# Side-chain replacements in a minibinder against a Silanimonas substrate-binding protein

Target, a periplasmic substrate-binding protein from Silanimonas sp.: MRRSLILCLLAASAVATALPAREACIRTVRWEPSEPPYNLRLPDGRQGGYSADLVVEVLRRMGCEARLVDMRWPRALVELEAGRLDIMPGMMRTPERDVFARFTRSINFSPNLLYLSGAARQRNPALRTLADLRSTSLTIGVESSAAYGPAFVALKDDPAFRARLYFVPNQRTAWQMLATGRLDGLISDDVLARMVGLPMQPEASEVRAVLTVAEAHALIGLSRRSVDAAFAERFDAVLAETVADGWLPKLRERYIGCPTDPATLGCLDPKPSDAAESENETPP

Starting minibinder, 64 residues: MKFKKISKKDVKKIAKKMKDVSDIARLIYFYEQYEKTGNVSSLEMFLKKWMKKNGIKELELDDE

Predicted structure:
């Protein structure tokens, strides 16, 4: 007897070669054209990047279509909470964000480091910790909306520490200001420093990382309002498969340019202060 | 080597010579900074470093 699995009454009985209609599995994904290496418009016009390509592949393995939506970060958070955006890669998990998003495993380990000019280092040879900034006259660029982990949070309300901070809208602005001498240093993640920040600096400025501010893992947030728990669990499981089969570590290496540790999804041999400077520096 | 002016067409031509997507990502970033500001310095510095690393002495760029 044919199972009639194509018929309405027997739709619960699966035939391996007959698939139900799937046009409804479209997921919106936050993307931006100029966040290299995570999100960028490639020269052929494709919406790409490490974050874009990984989410497209995970969704493809699940039989879903990714719709990459050009959206600035602050709006993306609002839309994710409202359920008008389904998926937002590159998020740090916080208690406030747990209210409206489910989080995956880590997709990228990129520690936040304190970078100083050579002049700043020479004038402050005793600097060892983030708290030591309080006894300096340094001006340190920090991103207004960034979470820099427990050490920074513990210090952010200290008037002497806060007096050292110059708030910028993004890390790229801080790197530009450092290059023109308007900052003594900045806090930046390892990847952005390798890709963009350090190559912008005059060699004579002798900018380098001096300490680790925070270990940082970027995750993927899925809207609790628009993405059910079963889908989010399956998404994370497929993400784990891309790590286990080597596809994701290879993708990361292609975009970021460092050999990738599959256990952390960070650069092999990341150092708190030394590794990023030597790998991305070129002579004048 | 000094670059006078670099077009979007030149960027596509240069990108085709790049083996690593990480270099393409850097190229796109620095071109956008040049396009936004009119200042070629960061793009020029990056391209010189990339050419030296890859043993390239000259680039063929389109006339505007």

The target site combines loop residues (P33, S34, P36, P37, P43), a strand (L40 to L42) and helical residues including R172, Q176, M195, V196, P199, M200, R254 and Y255. Much of this surface is nonpolar. The starting binder meets it mainly through helix 2, with a further contact from A15 in helix 1.

All structures and binding outcomes here are computed predictions, untested by experiment. Each mutant is built from, and compared with, the best design so far, called the baseline.

## S22V, F30V and M45Y

In binder helix 2, S22 forms a backbone-to-backbone hydrogen bond with target R254 and rests on Y255, while F30 contacts target M200. Binder M45, in helix 3, grazes target P199 and Q201. With S22V, F30V and M45Y together, the mutant is a far poorer predicted binder. It cannot be placed reliably on the target, and no single replacement can be blamed.

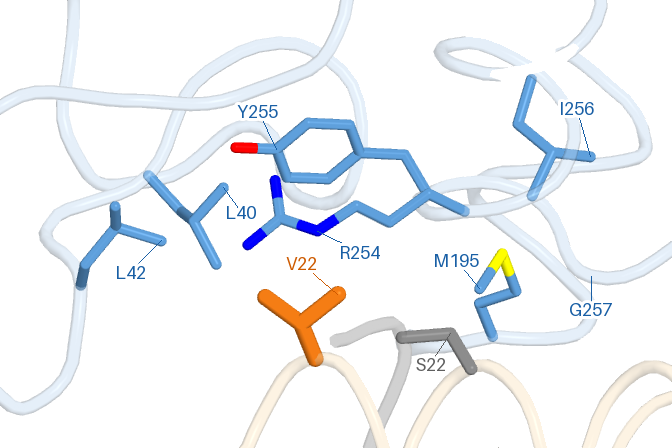
S22V is shown with the old side chain in gray, the new one in orange and target residues, including R254 and Y255, in blue. Throughout, dashed lines are the polar contacts of just the one model drawn; a bond that most other predictions lack is treated as absent in the text.

## R26T

R26, in binder helix 2, hydrogen-bonds to the backbone of target R194 and M195 and lies against M195. On replacement with threonine, predicted affinity decreases sharply, and no dependable binding mode emerges. Threonine is probably too short to reach the backbone groups that arginine engages.

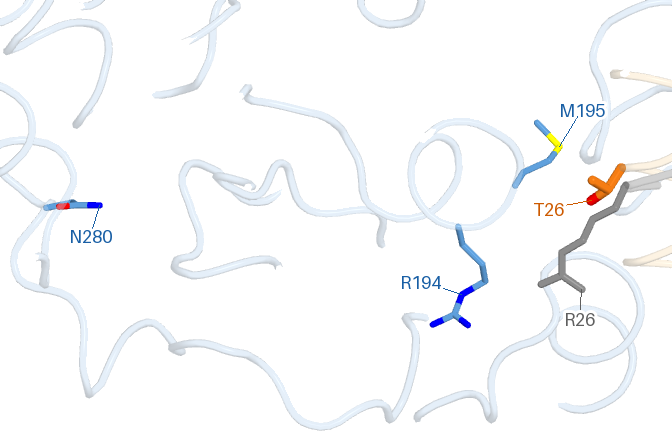
R26T is shown with target R194, M195 and N280.

## K12W, E32W and K49T

These replacements span three binder helices: K12 brushes target P43, E32 hydrogen-bonds to target S34, and K49 lightly touches target P199. The mutant underperforms in silico.

Binder W12 now lies against target L42 and P43, and binder Y29 gains target L192. W32 contacts target S34 without the hydrogen bond, and T49 has no persistent partner. The lost polar bond may outweigh the added nonpolar contact, although the three effects cannot be separated.

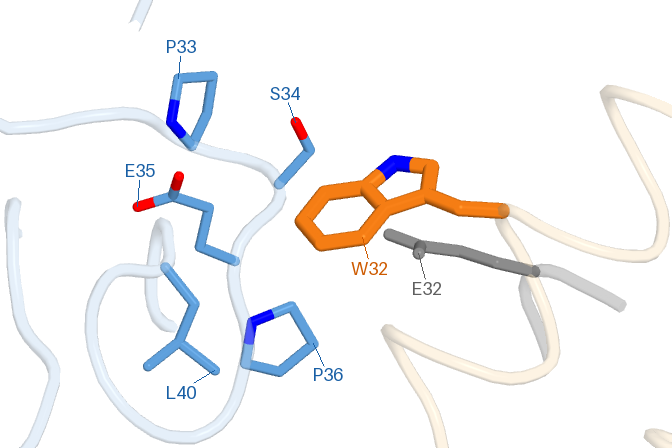
E32W appears beside target P33, S34 and P36.

## A25V

The methyl group of A25, in binder helix 2, rests on target P37. With valine here, the predicted effect is positive, and A25V enters the baseline.

V25 keeps target P37 and also reaches P36, L40, M195 and Y255, while binder F30 gains target P199. Alanine apparently underfills a hydrophobic hollow between several target segments, which the additional methyl groups of valine occupy without burying a polar atom.

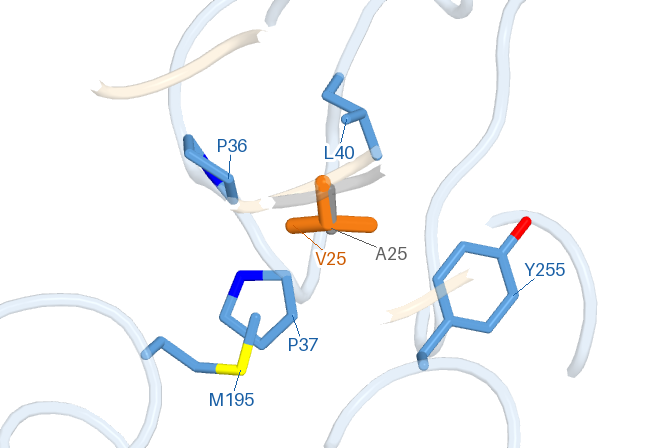
A25V is drawn among target P36, P37, L40, M195 and Y255.

## R26M

In the new baseline, binder R26 bonds to the backbone of target R194 and leans on M195. The methionine mutant is far inferior by the score, and its placement is uncertain. Methionine is long and flexible but lacks arginine's charge and hydrogen-bond donors, suggesting that reach alone is insufficient.

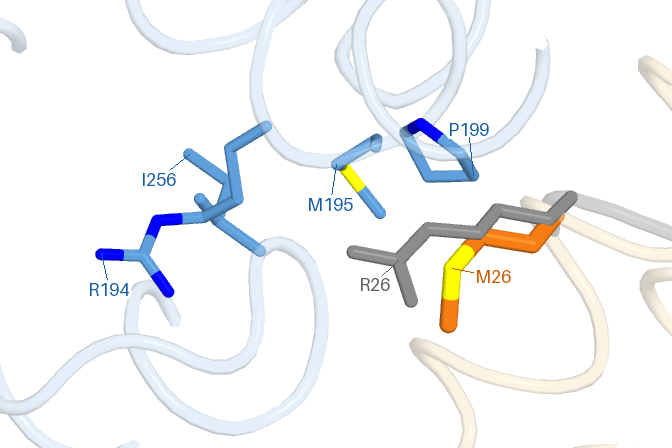
R26M is shown near target R194, M195 and I256.

## D63G

D63 lies in a loop near the binder's C terminus and has no lasting target contact. Glycine leaves predicted affinity essentially unchanged and is not kept. G63 also finds no partner, as expected away from the interface.

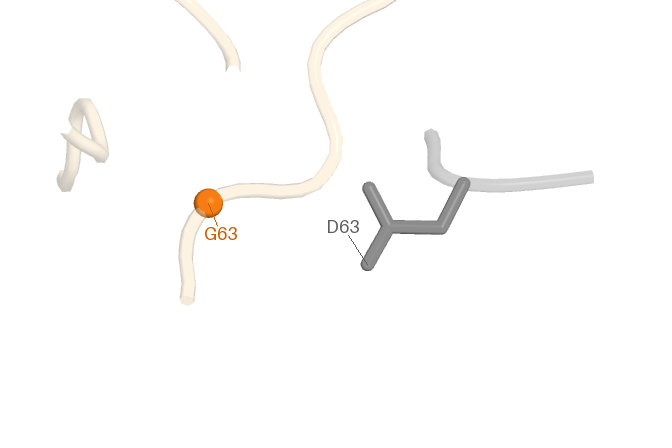
D63G is shown with the old binder superposed on the new pose and no target residue near enough to draw.

## M45H

Binder M45 now contacts target M200 from helix 3. The histidine mutant performs about equally in silico, so methionine stays. H45 retains that contact and adds hydrogen bonds to the backbone of target M200 and Q201. These may merely replace bonds to water, giving little net benefit.

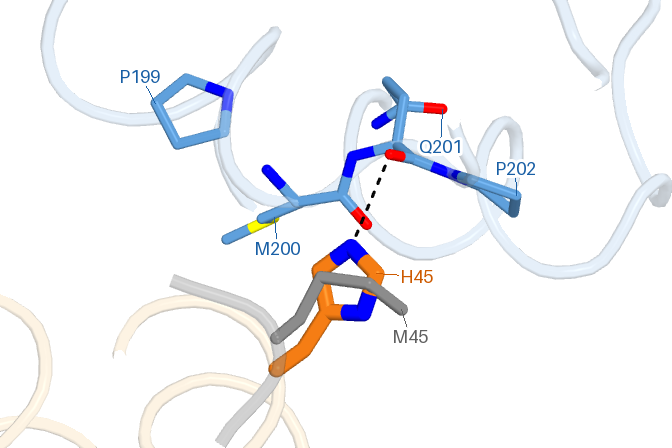
M45H appears alongside target P199 to P202.

## R26L, I28F and F30L

All three positions belong to binder helix 2. R26 engages target R194 and M195, I28 meets target L40, L42 and P43, and F30 covers target V196, P199 and M200. The predicted effect of the combined replacements is strongly negative, with no trustworthy bound arrangement. Given the earlier mutants, losing R26 could suffice, so little can be inferred about F28 or L30.

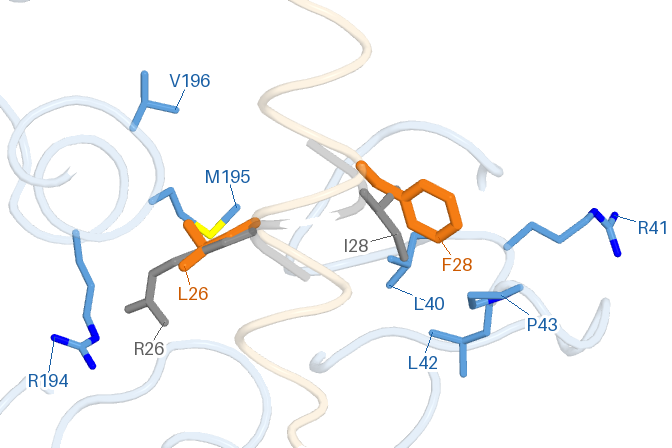
R26L and I28F are shown with target L40 to P43 and R194 to V196.

## Q33K

Q33, in binder helix 2, makes only glancing contact with target R172 in this baseline. Lysine yields a poorer predicted binder. K33 instead skims target Q176, and binder V25 loses target P36. A positive charge near target R172 may be unfavorable, though the contacts do not establish repulsion.

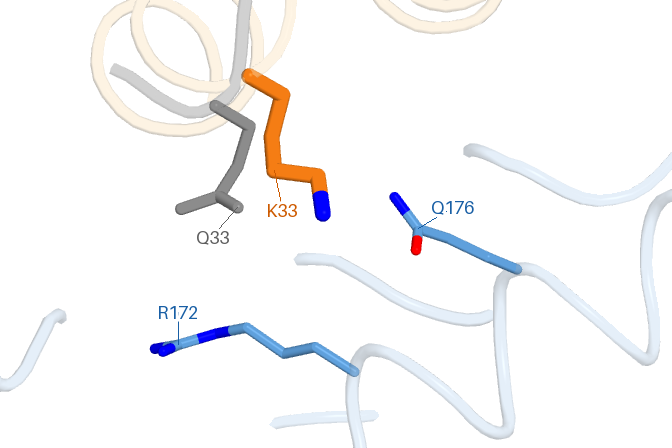
Q33K is drawn with target R172 and Q176.

## R26F

Phenylalanine replaces binder R26, which bonds to the target backbone at R194 and rests against M195. The mutant underperforms badly in silico, and its position on the target is unresolved. An aromatic ring offers bulk but no hydrogen-bond donor, again suggesting a need for arginine's polar tip.

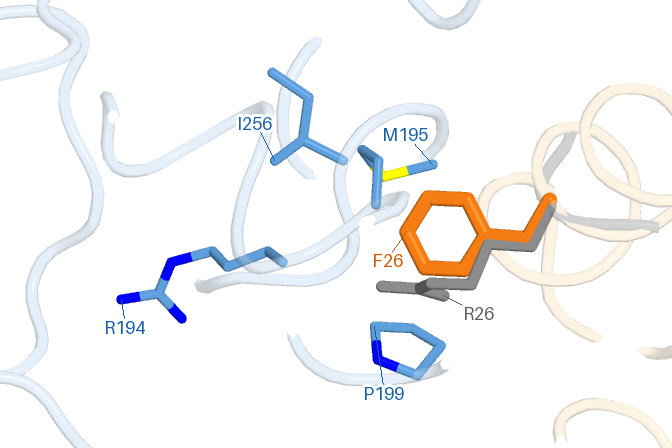
R26F is overlaid on the earlier design's pose, near target R194, M195 and P199.

## V21L

V21, early in binder helix 2, sits against target R254 and Y255. Predicted affinity increases with leucine, and V21L joins A25V in the baseline.

L21 has the same partners, so the contacts alone do not explain the gain. Its longer side chain may fit more closely against the target's tyrosine ring and the aliphatic stem of its arginine.

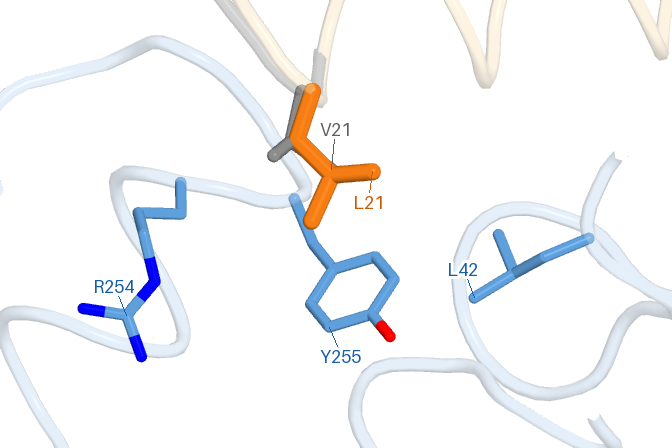
V21L is shown beside target L42, R254 and Y255.

## L21V, R26L and M45Q

Binder L21 contacts target R254 and Y255, binder R26 now bonds to the backbone of both target R194 and M195, and binder M45 touches target M200. The triple mutant is much inferior by the score and yields no reliable complex. It reverses a favorable replacement and removes R26, the likelier main cause. The contribution of M45Q is unknown.

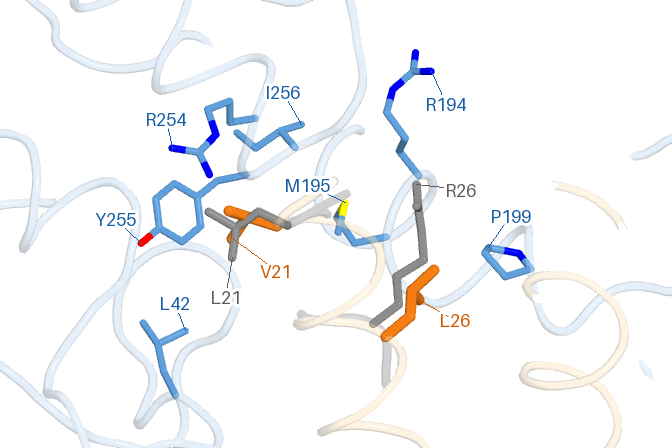
R26L and L21V appear with target R194, M195, R254 and Y255.

## K4N

K4, in a loop near the binder's N terminus, has no consistent partner on the target. The predicted effect of asparagine is neutral, and the baseline stands. N4 likewise makes no sustained contact, which probably explains the indifference.

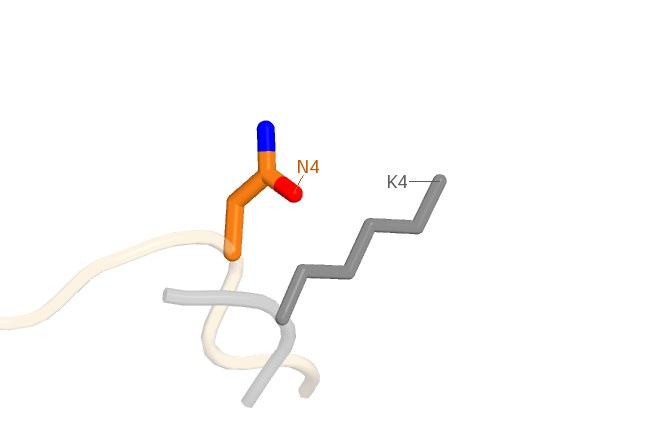
K4N is shown with no target residue within drawing distance.

## L21E

This replacement puts a carboxylate where binder L21 meets target R254 and Y255. Predicted affinity decreases greatly.

E21 keeps both contacts, forms salt bridges with target R46 and R254, and makes a backbone hydrogen bond with R254. Binder S22 also gains target Y255. However, E21 lies close to the like-charged target D53. That repulsion, with the cost of stripping water from a carboxylate, plausibly outweighs the new bonds.

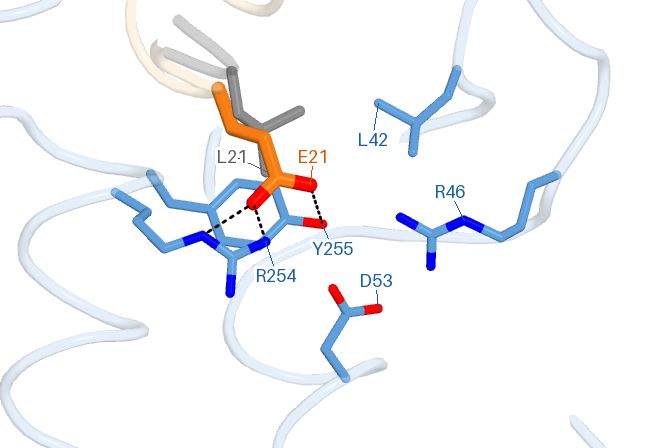
L21E is drawn among target R46, D53, R254 and Y255.

## L21W, S22N and Q33Y

Along binder helix 2, L21 rests on target R254 and Y255, S22 bonds to the target R254 backbone and touches I256, and Q33 now hydrogen-bonds to target R172. Replacing all three gives a much poorer predicted binder.

W21 adds target L42, while N22 keeps the backbone bond and adds target G257. Y33 lies against target R172 and Q176, with its hydrogen bond moved to Q176. Crowding by larger side chains or loss of the R172 bond could be responsible, but no replacement is isolated.

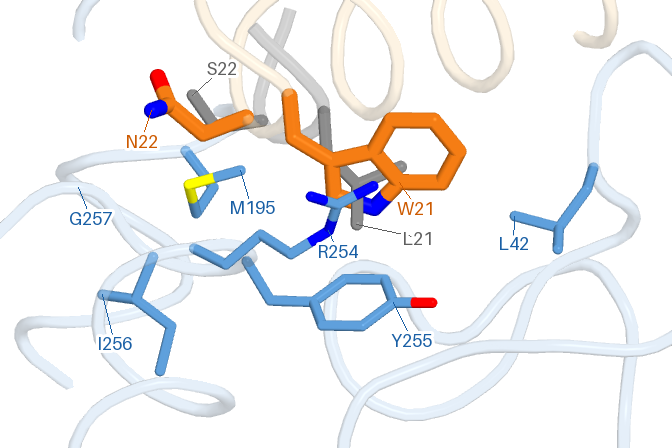
S22N and L21W are shown with target L42 and R254 to G257.

## I28V, E32Q and K49L

In binder helix 2, I28 contacts target L40, L42 and P43, while E32 only grazes target P33 and S34. In helix 3, K49 bonds to the backbone of target P199 and Q201. The mutant outperforms the baseline in silico, and all three replacements are kept.

V28 retains target L40 and P43, Q32 hydrogen-bonds to the target P33 backbone, and L49 just brushes target P199 and M200. Binder V11 gains target P43. Meanwhile, binder S22 loses target I256, V25 loses target P36, and R26 loses its bond to target R194. Unlike glutamate, glutamine can donate to a backbone carbonyl, which may help, but the gain belongs to the set.

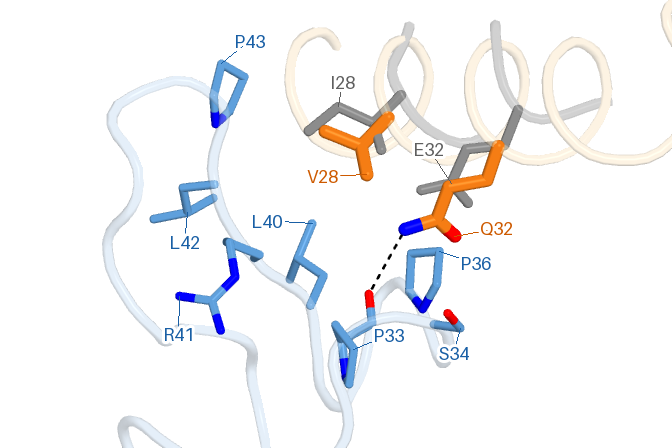
I28V and E32Q appear with target P33, S34, L40, L42 and P43.

## The design carrying V21L, A25V, I28V, E32Q and K49L

This last mutant is the best overall. It is a far better predicted binder than the starting design, and its interface is modelled with confidence.

Final sequence: MKFKKISKKDVKKIAKKMKDLSDIVRLVYFYQQYEKTGNVSSLEMFLKLWMKKNGIKELELDDE

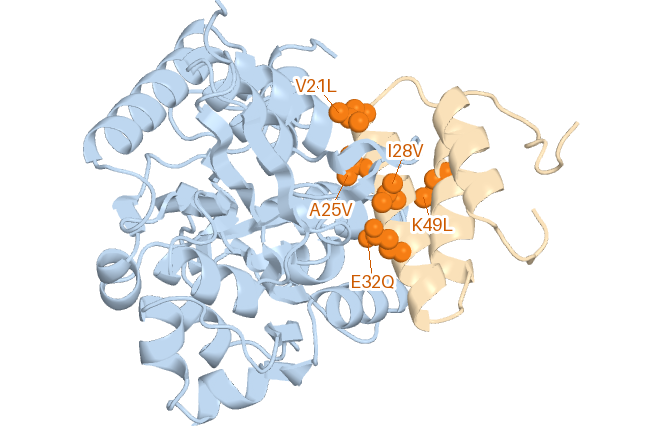
The final complex is shown with the target in pale blue, the binder in pale orange and the side chains changed by V21L, A25V, I28V, E32Q and K49L as orange spheres.

## What the target asks of a binder

The predictions favor an interface carried by binder helix 2, with moderately sized hydrophobic side chains at two positions: leucine at 21, against target R254 and Y255, and valine at 25, among target P37, L40, M195 and Y255. Each is supported by a single replacement. Binder Y29, F30 and M45 cover the target patch around V196 and M200, while I24, V28 and helix 1 surround target P43.

Among polar residues, the predictions favor arginine at binder position 26, bonded to the target backbone around M195, and glutamine over lysine at 33, facing target R172. Binder S22 supplies a backbone bond to target R254. Binder V28, Q32 and L49 are supported only as a group.

The predictions argue against replacing binder R26, since every mutant lacking it is far inferior by the score, and against glutamate at 21 or lysine at 33. Combinations that introduce large aromatic residues also underperform, and replacements in the terminal loops bring no predicted benefit. Additional contacts appear to help only when the side chain's size and charge suit its surroundings.